Designing a minibinder for a helical site on an Alcanivoracaceae signalling protein

A binder at this site has to cover nonpolar side chains while accommodating the charged and polar groups around them, which are costly to take out of water without a partner. The target is the hybrid signal transduction histidine kinase and diguanylate cyclase/phosphodiesterase from Alcanivoracaceae, possibly just one domain of it. The binder is a 92-residue minibinder.

Target sequence: MSRQEAVDLAVIQELKEVMGADFPRLVVSFVKDGEQRLRAIQGGLVAADVEVVRQQAHSFKGSSGNLGAVRVSALCLEMESAARDGDLAVAASLFDPLREAFESARMRLESL

Starting binder: SRFPELIEVIEEAIAEADRILAELLRDDPKQDPGEIIRKIIRLLRKLRALAKAIGEDQDVTEDEEDEAKKLIRRLKRLVKMLIDALFQRQDD

Structure prediction before any mutation:
């Protein structure tokens, strides 16, 4: 079950205090990377390439977790675990929830 | 006061930022932009924690605080350079 908050606001406030006017540029970079990772994950799922799915989910977990996008990070952890176990069907079932979590995080980050 | 330990941590963070910038500028095709983003965000969170630790240390002298603030400004500048370089690369 998805968490209620799309991002950890305490983390975001800390980053904004440090970065000031540069914070929106970090958000743009994160969003571009996340969109590319979602495309790569989808491609890996279509190709039945569990290693691509695992690698992409692992990296996305790291960047999203550090930015405070906790739902994205949690879903990435689940997807990484499923891909590690070779459970492509389980990994595929997590894609739409992951995409929705990312969009929610994106909308929240862009409004801050 | 743990001031010397705080300075060492700030200097290590600066060295880390320098390494990430060098990595980013090499344009290595194996380079993972998401890993660079993760490292940048980790540095930003560390920078904030270091600034907070200096401000909360009641035994830090004015001279020590000035020294730490100069290093933190340098780290902040390096992180801005990392973000700019990453943003430029993603536009290319």

The target's helices present nonpolar Leu15, Val18, Met19, Leu26 and Leu67, along with serines, Asn66 and charged residues such as Glu14, Asp22, Arg25, Asp33 and Arg37. The binder meets them mainly with helices 2 and 3. Every structure here is predicted, and every outcome is inferred from those predictions without any measurement. Each variant carries mutations in the binder and is compared with its parent, the best design so far, called the incumbent.

1. Q: Asp84, on binder helix 3, forms a salt bridge with target Arg25. What follows from mutating Asp84 to Tyr?

A: The variant is predicted to bind worse. It has no reliable modelled pose, so its contacts are unknown, but losing the charge pair is a plausible cause.

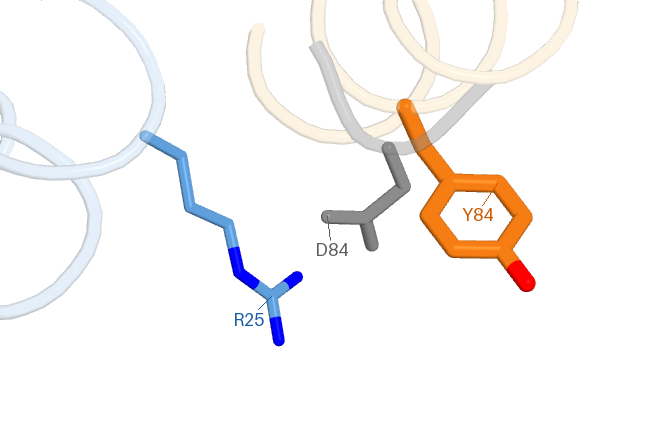
Asp84 to Tyr is shown near target Arg25, with the old side chain gray, the new one orange and the target residue blue. These views use one predicted model apiece and draw its polar contacts as dashes; a bond that most other predictions lack is treated as absent in the text.

2. Q: Pro33, on binder helix 2, only grazes target Asp33 and Arg37. How does Pro33 to Lys fare?

A: It is disfavored by the calculation, which cannot place the binder with confidence. Such faint contacts do not explain the loss; proline's rigidity may help shape the start of the helix.

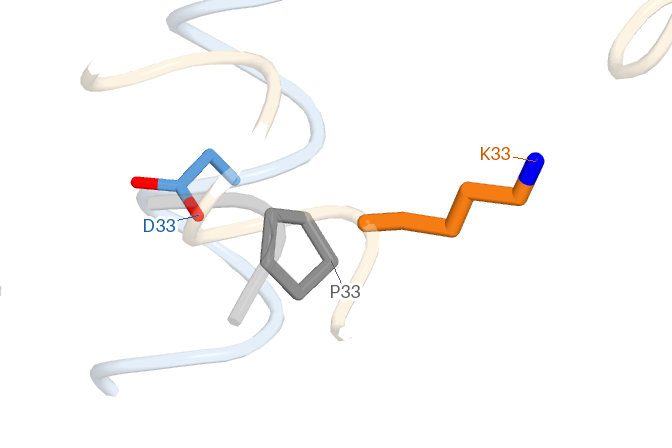
Pro33 to Lys is shown beside target Asp33.

3. Q: Ile41, on helix 2, rests against target Leu26, Asn66 and Leu67. What does Ile41 to Tyr do?

A: This variant is expected to be a weaker binder. No dependable arrangement emerges, and one reading is that the aromatic ring needs more room than this spot offers.

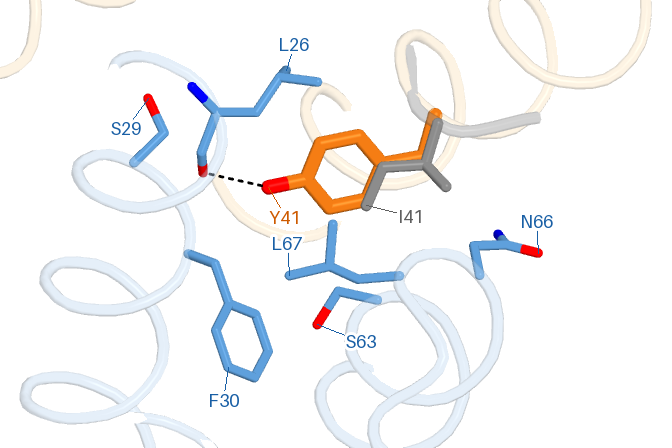
Ile41 to Tyr is shown among target Leu26, Ser29, Phe30, Ser63, Asn66 and Leu67.

4. Q: One turn along, binder Leu44 lies against target Leu15 and Met19. What is the effect of Leu44 to Phe?

A: The mutation is predicted to be damaging, and the docking becomes uncertain. Both side chains are nonpolar, so size or shape is the likelier difficulty.

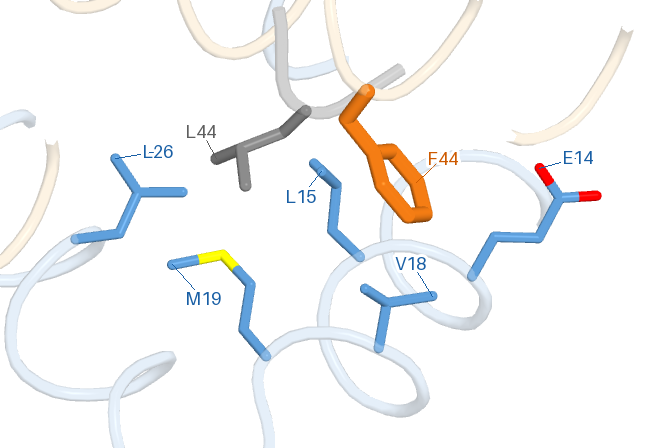
Leu44 to Phe is shown with target Glu14, Leu15, Val18, Met19 and Leu26.

5. Q: Gln90, on helix 3, touches target Ser29 and Lys32 and hydrogen-bonds to that serine's side chain and backbone. What about Gln90 to Tyr?

A: The result is a predicted loss, with no trustworthy pose. Tyrosine probably cannot reproduce the amide's hydrogen bonds, and its rigid ring may be hard to accommodate.

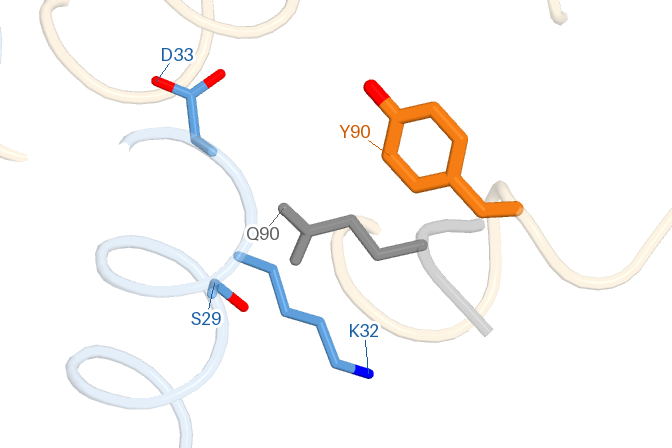
Gln90 to Tyr is laid onto the earlier design's pose, near target Ser29, Lys32 and Asp33.

6. Q: Ile37, on helix 2, sits against target Ser29, Asp33 and Ser63. How does Ile37 to Lys compare?

A: It is predicted to bind worse, and its placement is unresolved. Although lysine could in principle pair with target Asp33, isoleucine's compact nonpolar packing seems to be worth more.

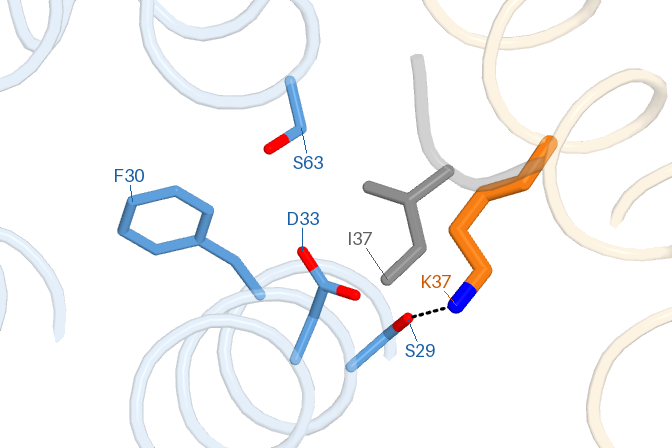
Ile37 to Lys is shown with target Ser29, Phe30, Asp33 and Ser63.

7. Q: Binder Gly34 makes a backbone hydrogen bond to target Asp33, binder Arg45 brushes target Val11, Leu15 and Asn66, and binder Lys80 forms a salt bridge with target Asp22. What comes of combining Gly34 to Tyr, Arg45 to Thr and Lys80 to Asn?

A: The calculation disfavors the combination, so the starting design remains the incumbent. There is no credible pose to inspect. Crowding at position 34 or the loss of positive charges could contribute, but no single mutation can be blamed.

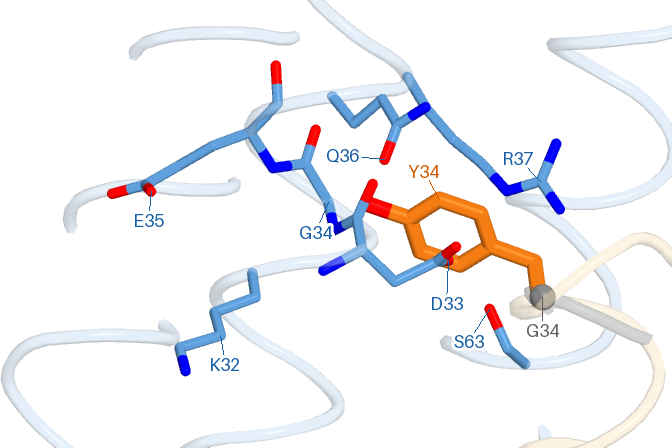
Gly34 to Tyr is laid onto the earlier design's pose, near target residues including Asp33, Arg37 and Ser63.

8. Q: Arg48, on helix 2, lies against target Glu14 and Val18 and forms a salt bridge with that glutamate. What happens with Arg48 to Tyr?

A: The variant is predicted to bind far better and becomes the incumbent. Tyr48 gives up the salt bridge, still contacts target Glu14 and Val18, and adds target Glu17. Its ring probably covers the valine and the glutamates' methylene groups, which can be worth more than an exposed charge pair.

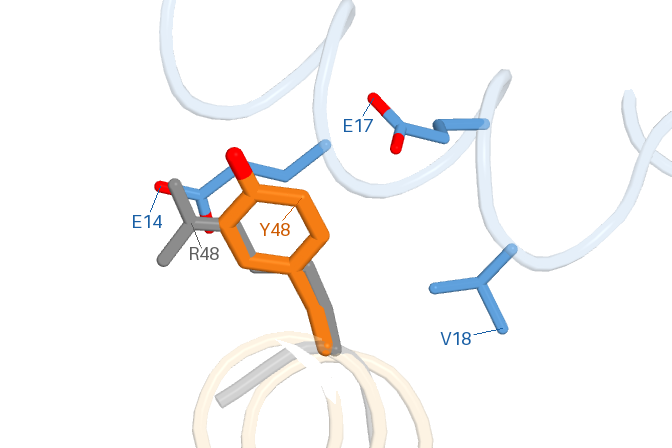
Arg48 to Tyr is shown with target Glu14, Glu17 and Val18.

9. Q: Binder Arg38 contacts target Gly62 and Ser63, binder Phe87 contacts target Val28, and binder Gln90 hydrogen-bonds to target Ser29. How do Arg38 to Ser, Phe87 to Met and Gln90 to Arg fare together?

A: They are predicted to be tolerated, with no clear gain, and are not kept. Ser38 touches target Ser63 and hydrogen-bonds to target Asn66, Met87 meets target Arg25 and Val28, and Arg90 finds no lasting partner. New contacts may offset lost ones; in this setting, Gln90's hydrogen bonds appear dispensable.

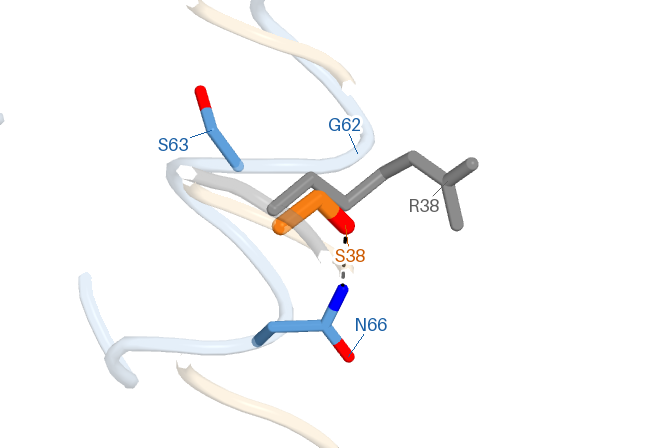
Arg38 to Ser is shown with target Gly62, Ser63 and Asn66.

10. Q: Asp32, in a binder loop, forms a salt bridge with target Arg37 but lies near the like charge of target Asp33. What does Asp32 to Thr change?

A: Predicted binding is about the same, and the incumbent stays. Thr32 only skims target Ser59. Removing an attraction and a repulsion together may roughly cancel out.

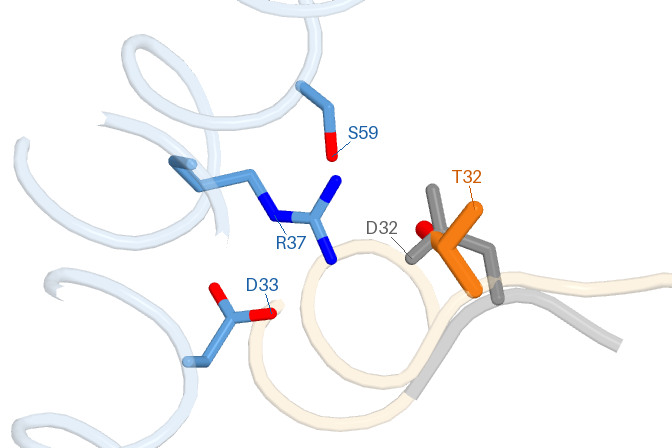
Asp32 to Thr is shown with target Asp33, Arg37 and Ser59.

11. Q: Binder Leu44 still rests on target Leu15 and Met19. What follows from Leu44 to Ala?

A: The mutation is predicted to be advantageous and is carried forward. Ala44 makes only glancing contact with target Leu15, Val18 and Met19, so added packing does not explain the gain. Given the predicted loss with phenylalanine, a small side chain may let helix 2 seat more comfortably.

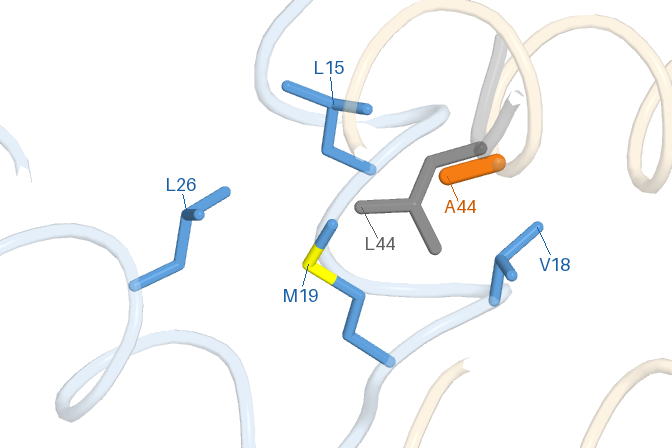
Leu44 to Ala is shown with target Leu15, Val18, Met19 and Leu26.

12. Q: Binder Ile37 now touches target Ser29, Phe30, Asp33 and Ser63. What is expected of Ile37 to His?

A: It brings a large predicted loss and is dropped. His37 contacts target Ser29 and Phe30 and hydrogen-bonds to the target backbone at Leu26 and Phe30. Other contacts shift: binder Val79 gains packing with target Met19, for example, while binder Asp32 loses a hydrogen bond to target Ser59 and binder Lys80 loses packing with target Asp22. As with lysine, a polar group seems a poor substitute for isoleucine, even when it finds hydrogen bonds.

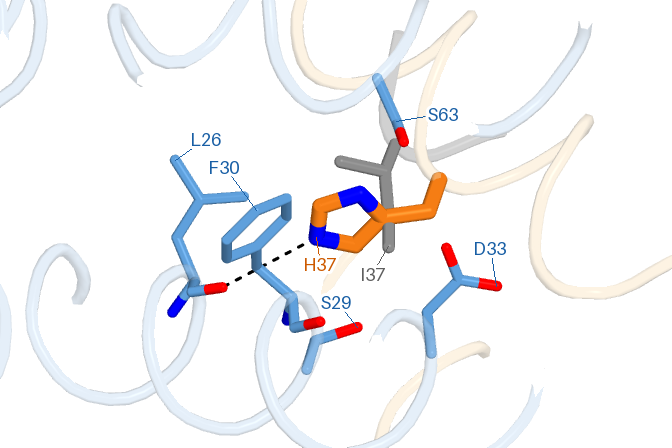
Ile37 to His is shown with target Leu26, Ser29, Phe30, Asp33 and Ser63.

13. Q: Binder Ile41 now contacts target Leu15, Leu26, Asn66 and Leu67. How does Ile41 to Thr compare?

A: The variant is expected to be a stronger binder and takes over as incumbent. Thr41 retains these partners except Leu26, which binder Ile37 picks up. Binder Ala44 settles onto target Val18, and binder Arg45 gains a hydrogen bond to target Asn66. Since bulky tyrosine is disfavored here, the smaller threonine plausibly lets its neighbors fit more closely.

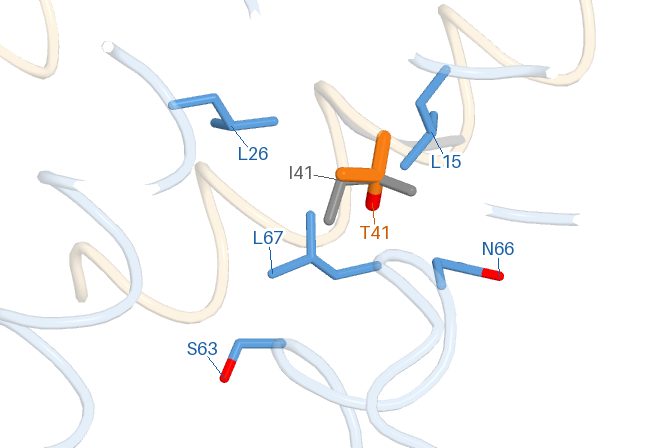
Ile41 to Thr is shown with target Leu15, Leu26, Ser63, Asn66 and Leu67.

14. Q: Gln58, in a binder loop, has no persistent contact with the target. What does Gln58 to Lys do?

A: The calculation is essentially indifferent, and the mutation is not kept. Lys58 also lacks a partner, so its charge is probably too remote to matter.

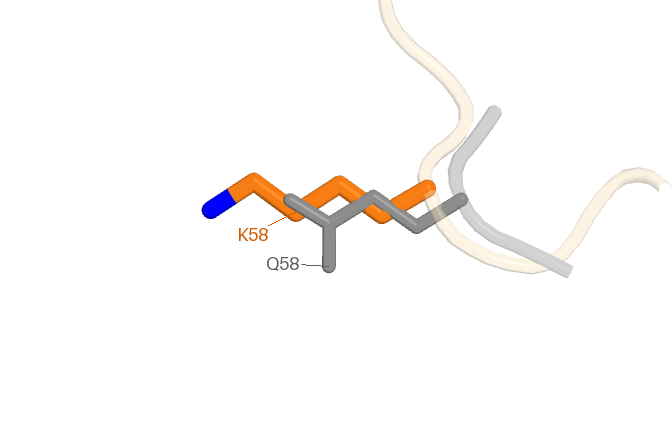
Gln58 to Lys is shown, with no target residue close enough to draw.

15. Q: Binder Arg45 touches target Val11, pairs with target Glu14 and hydrogen-bonds to target Asn66. Binder Lys80 pairs with target Asp22, and binder Phe87 lies on target Arg25 and Val28. What results from Arg45 to Lys, Lys80 to Gln and Phe87 to Tyr?

A: The set is predicted to be tolerated, leaving the incumbent in place. Lys45 touches target Asn66, Gln80 stays against target Asp22, and Tyr87 keeps phenylalanine's partners. Both salt bridges disappear, so either they contribute little or something compensates, perhaps a new backbone hydrogen bond from binder Arg38 to target Asn66.

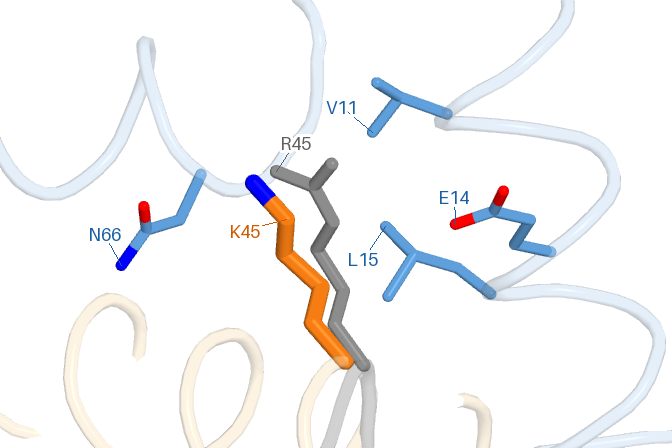
Arg45 to Lys is shown with target Val11, Glu14, Leu15 and Asn66.

16. Q: Lys46, on helix 2, does not consistently touch the target. What about Lys46 to Ile?

A: There is no clear predicted gain or loss, and the incumbent stands. Binder Arg45 gains contact with target Leu15, but Ile46 remains unengaged, presumably because it points away from the interface.

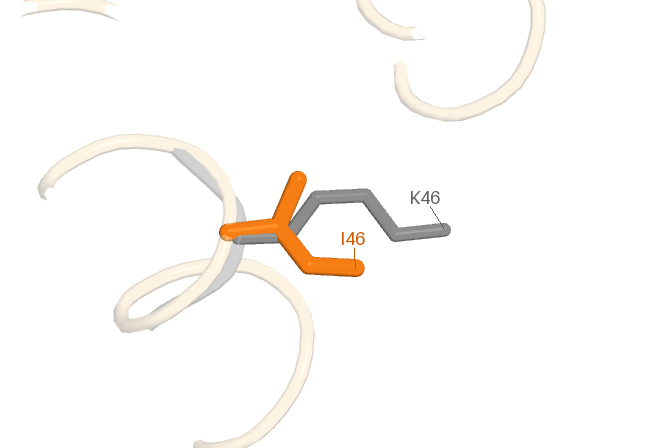
Lys46 to Ile is shown, with no target residue near enough to appear.

17. Q: The backbone of binder Gly34 hydrogen-bonds to target Asp33, binder Arg38 rests on target Gly62, and Val79, on helix 3, scarcely reaches target Met19. How do Gly34 to Ser, Arg38 to Gln and Val79 to Ile fare together?

A: The variant is favored by the calculation and becomes the incumbent. Ser34 hydrogen-bonds to target Asp33 and Arg37 and touches target Ser59, Gln38 stays on target Gly62, and Ile79 presses against target Met19. Binder Ile40 and Arg45 gain contact with target Leu26 and Leu15 respectively, while binder Ile37 leaves target Ser29. A hydroxyl among polar groups and an extra carbon beside methionine could both help, but their effects cannot be separated.

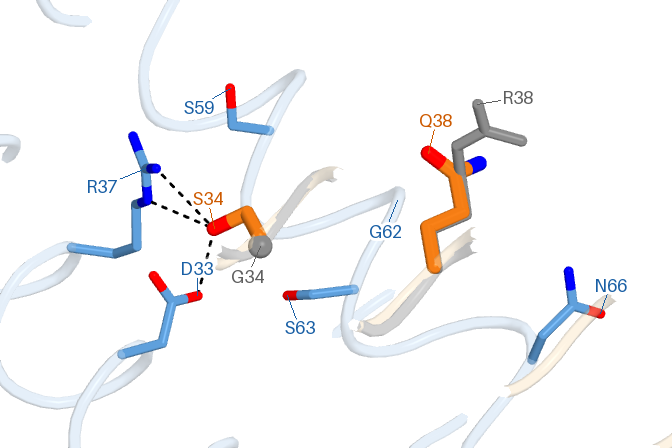
Gly34 to Ser and Arg38 to Gln are shown with target Asp33, Arg37, Ser59, Gly62, Ser63 and Asn66.

Variant 17 is the best design overall and is predicted to bind far better than the start. It carries Gly34 to Ser, Arg38 to Gln, Ile41 to Thr, Leu44 to Ala, Arg48 to Tyr and Val79 to Ile.

Final binder: SRFPELIEVIEEAIAEADRILAELLRDDPKQDPSEIIQKITRLARKLYALAKAIGEDQDVTEDEEDEAKKLIRRLKRLIKMLIDALFQRQDD

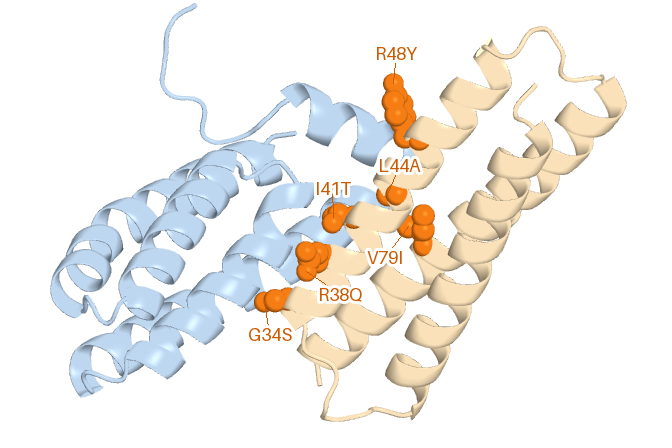
The final complex is shown with the target pale blue, the binder pale orange and the side chains that differ from the start as orange spheres.

Against this target, the predictions favor a helix 2 with nonpolar isoleucine at 37, against target Leu26 and Phe30, and small side chains where it crosses target Leu15, Val18 and Leu67: threonine at 41 and alanine at 44. Tyrosine at 48, over target Glu14, Glu17 and Val18, gives the largest predicted gain. Small polar Ser34, neutral Gln38 and nonpolar Ile79 are favored as a group.

On helix 3, Ile83, Leu86 and Phe87 supply nonpolar packing in the model, and the predictions favor keeping Asp84 opposite target Arg25. The salt bridges from binder positions 32, 45 and 80 appear more negotiable. The substitutions to avoid, by these calculations, are aromatic bulk at 41 or 44, lysine or histidine at 37, lysine in place of Pro33, and tyrosine at 84 or 90.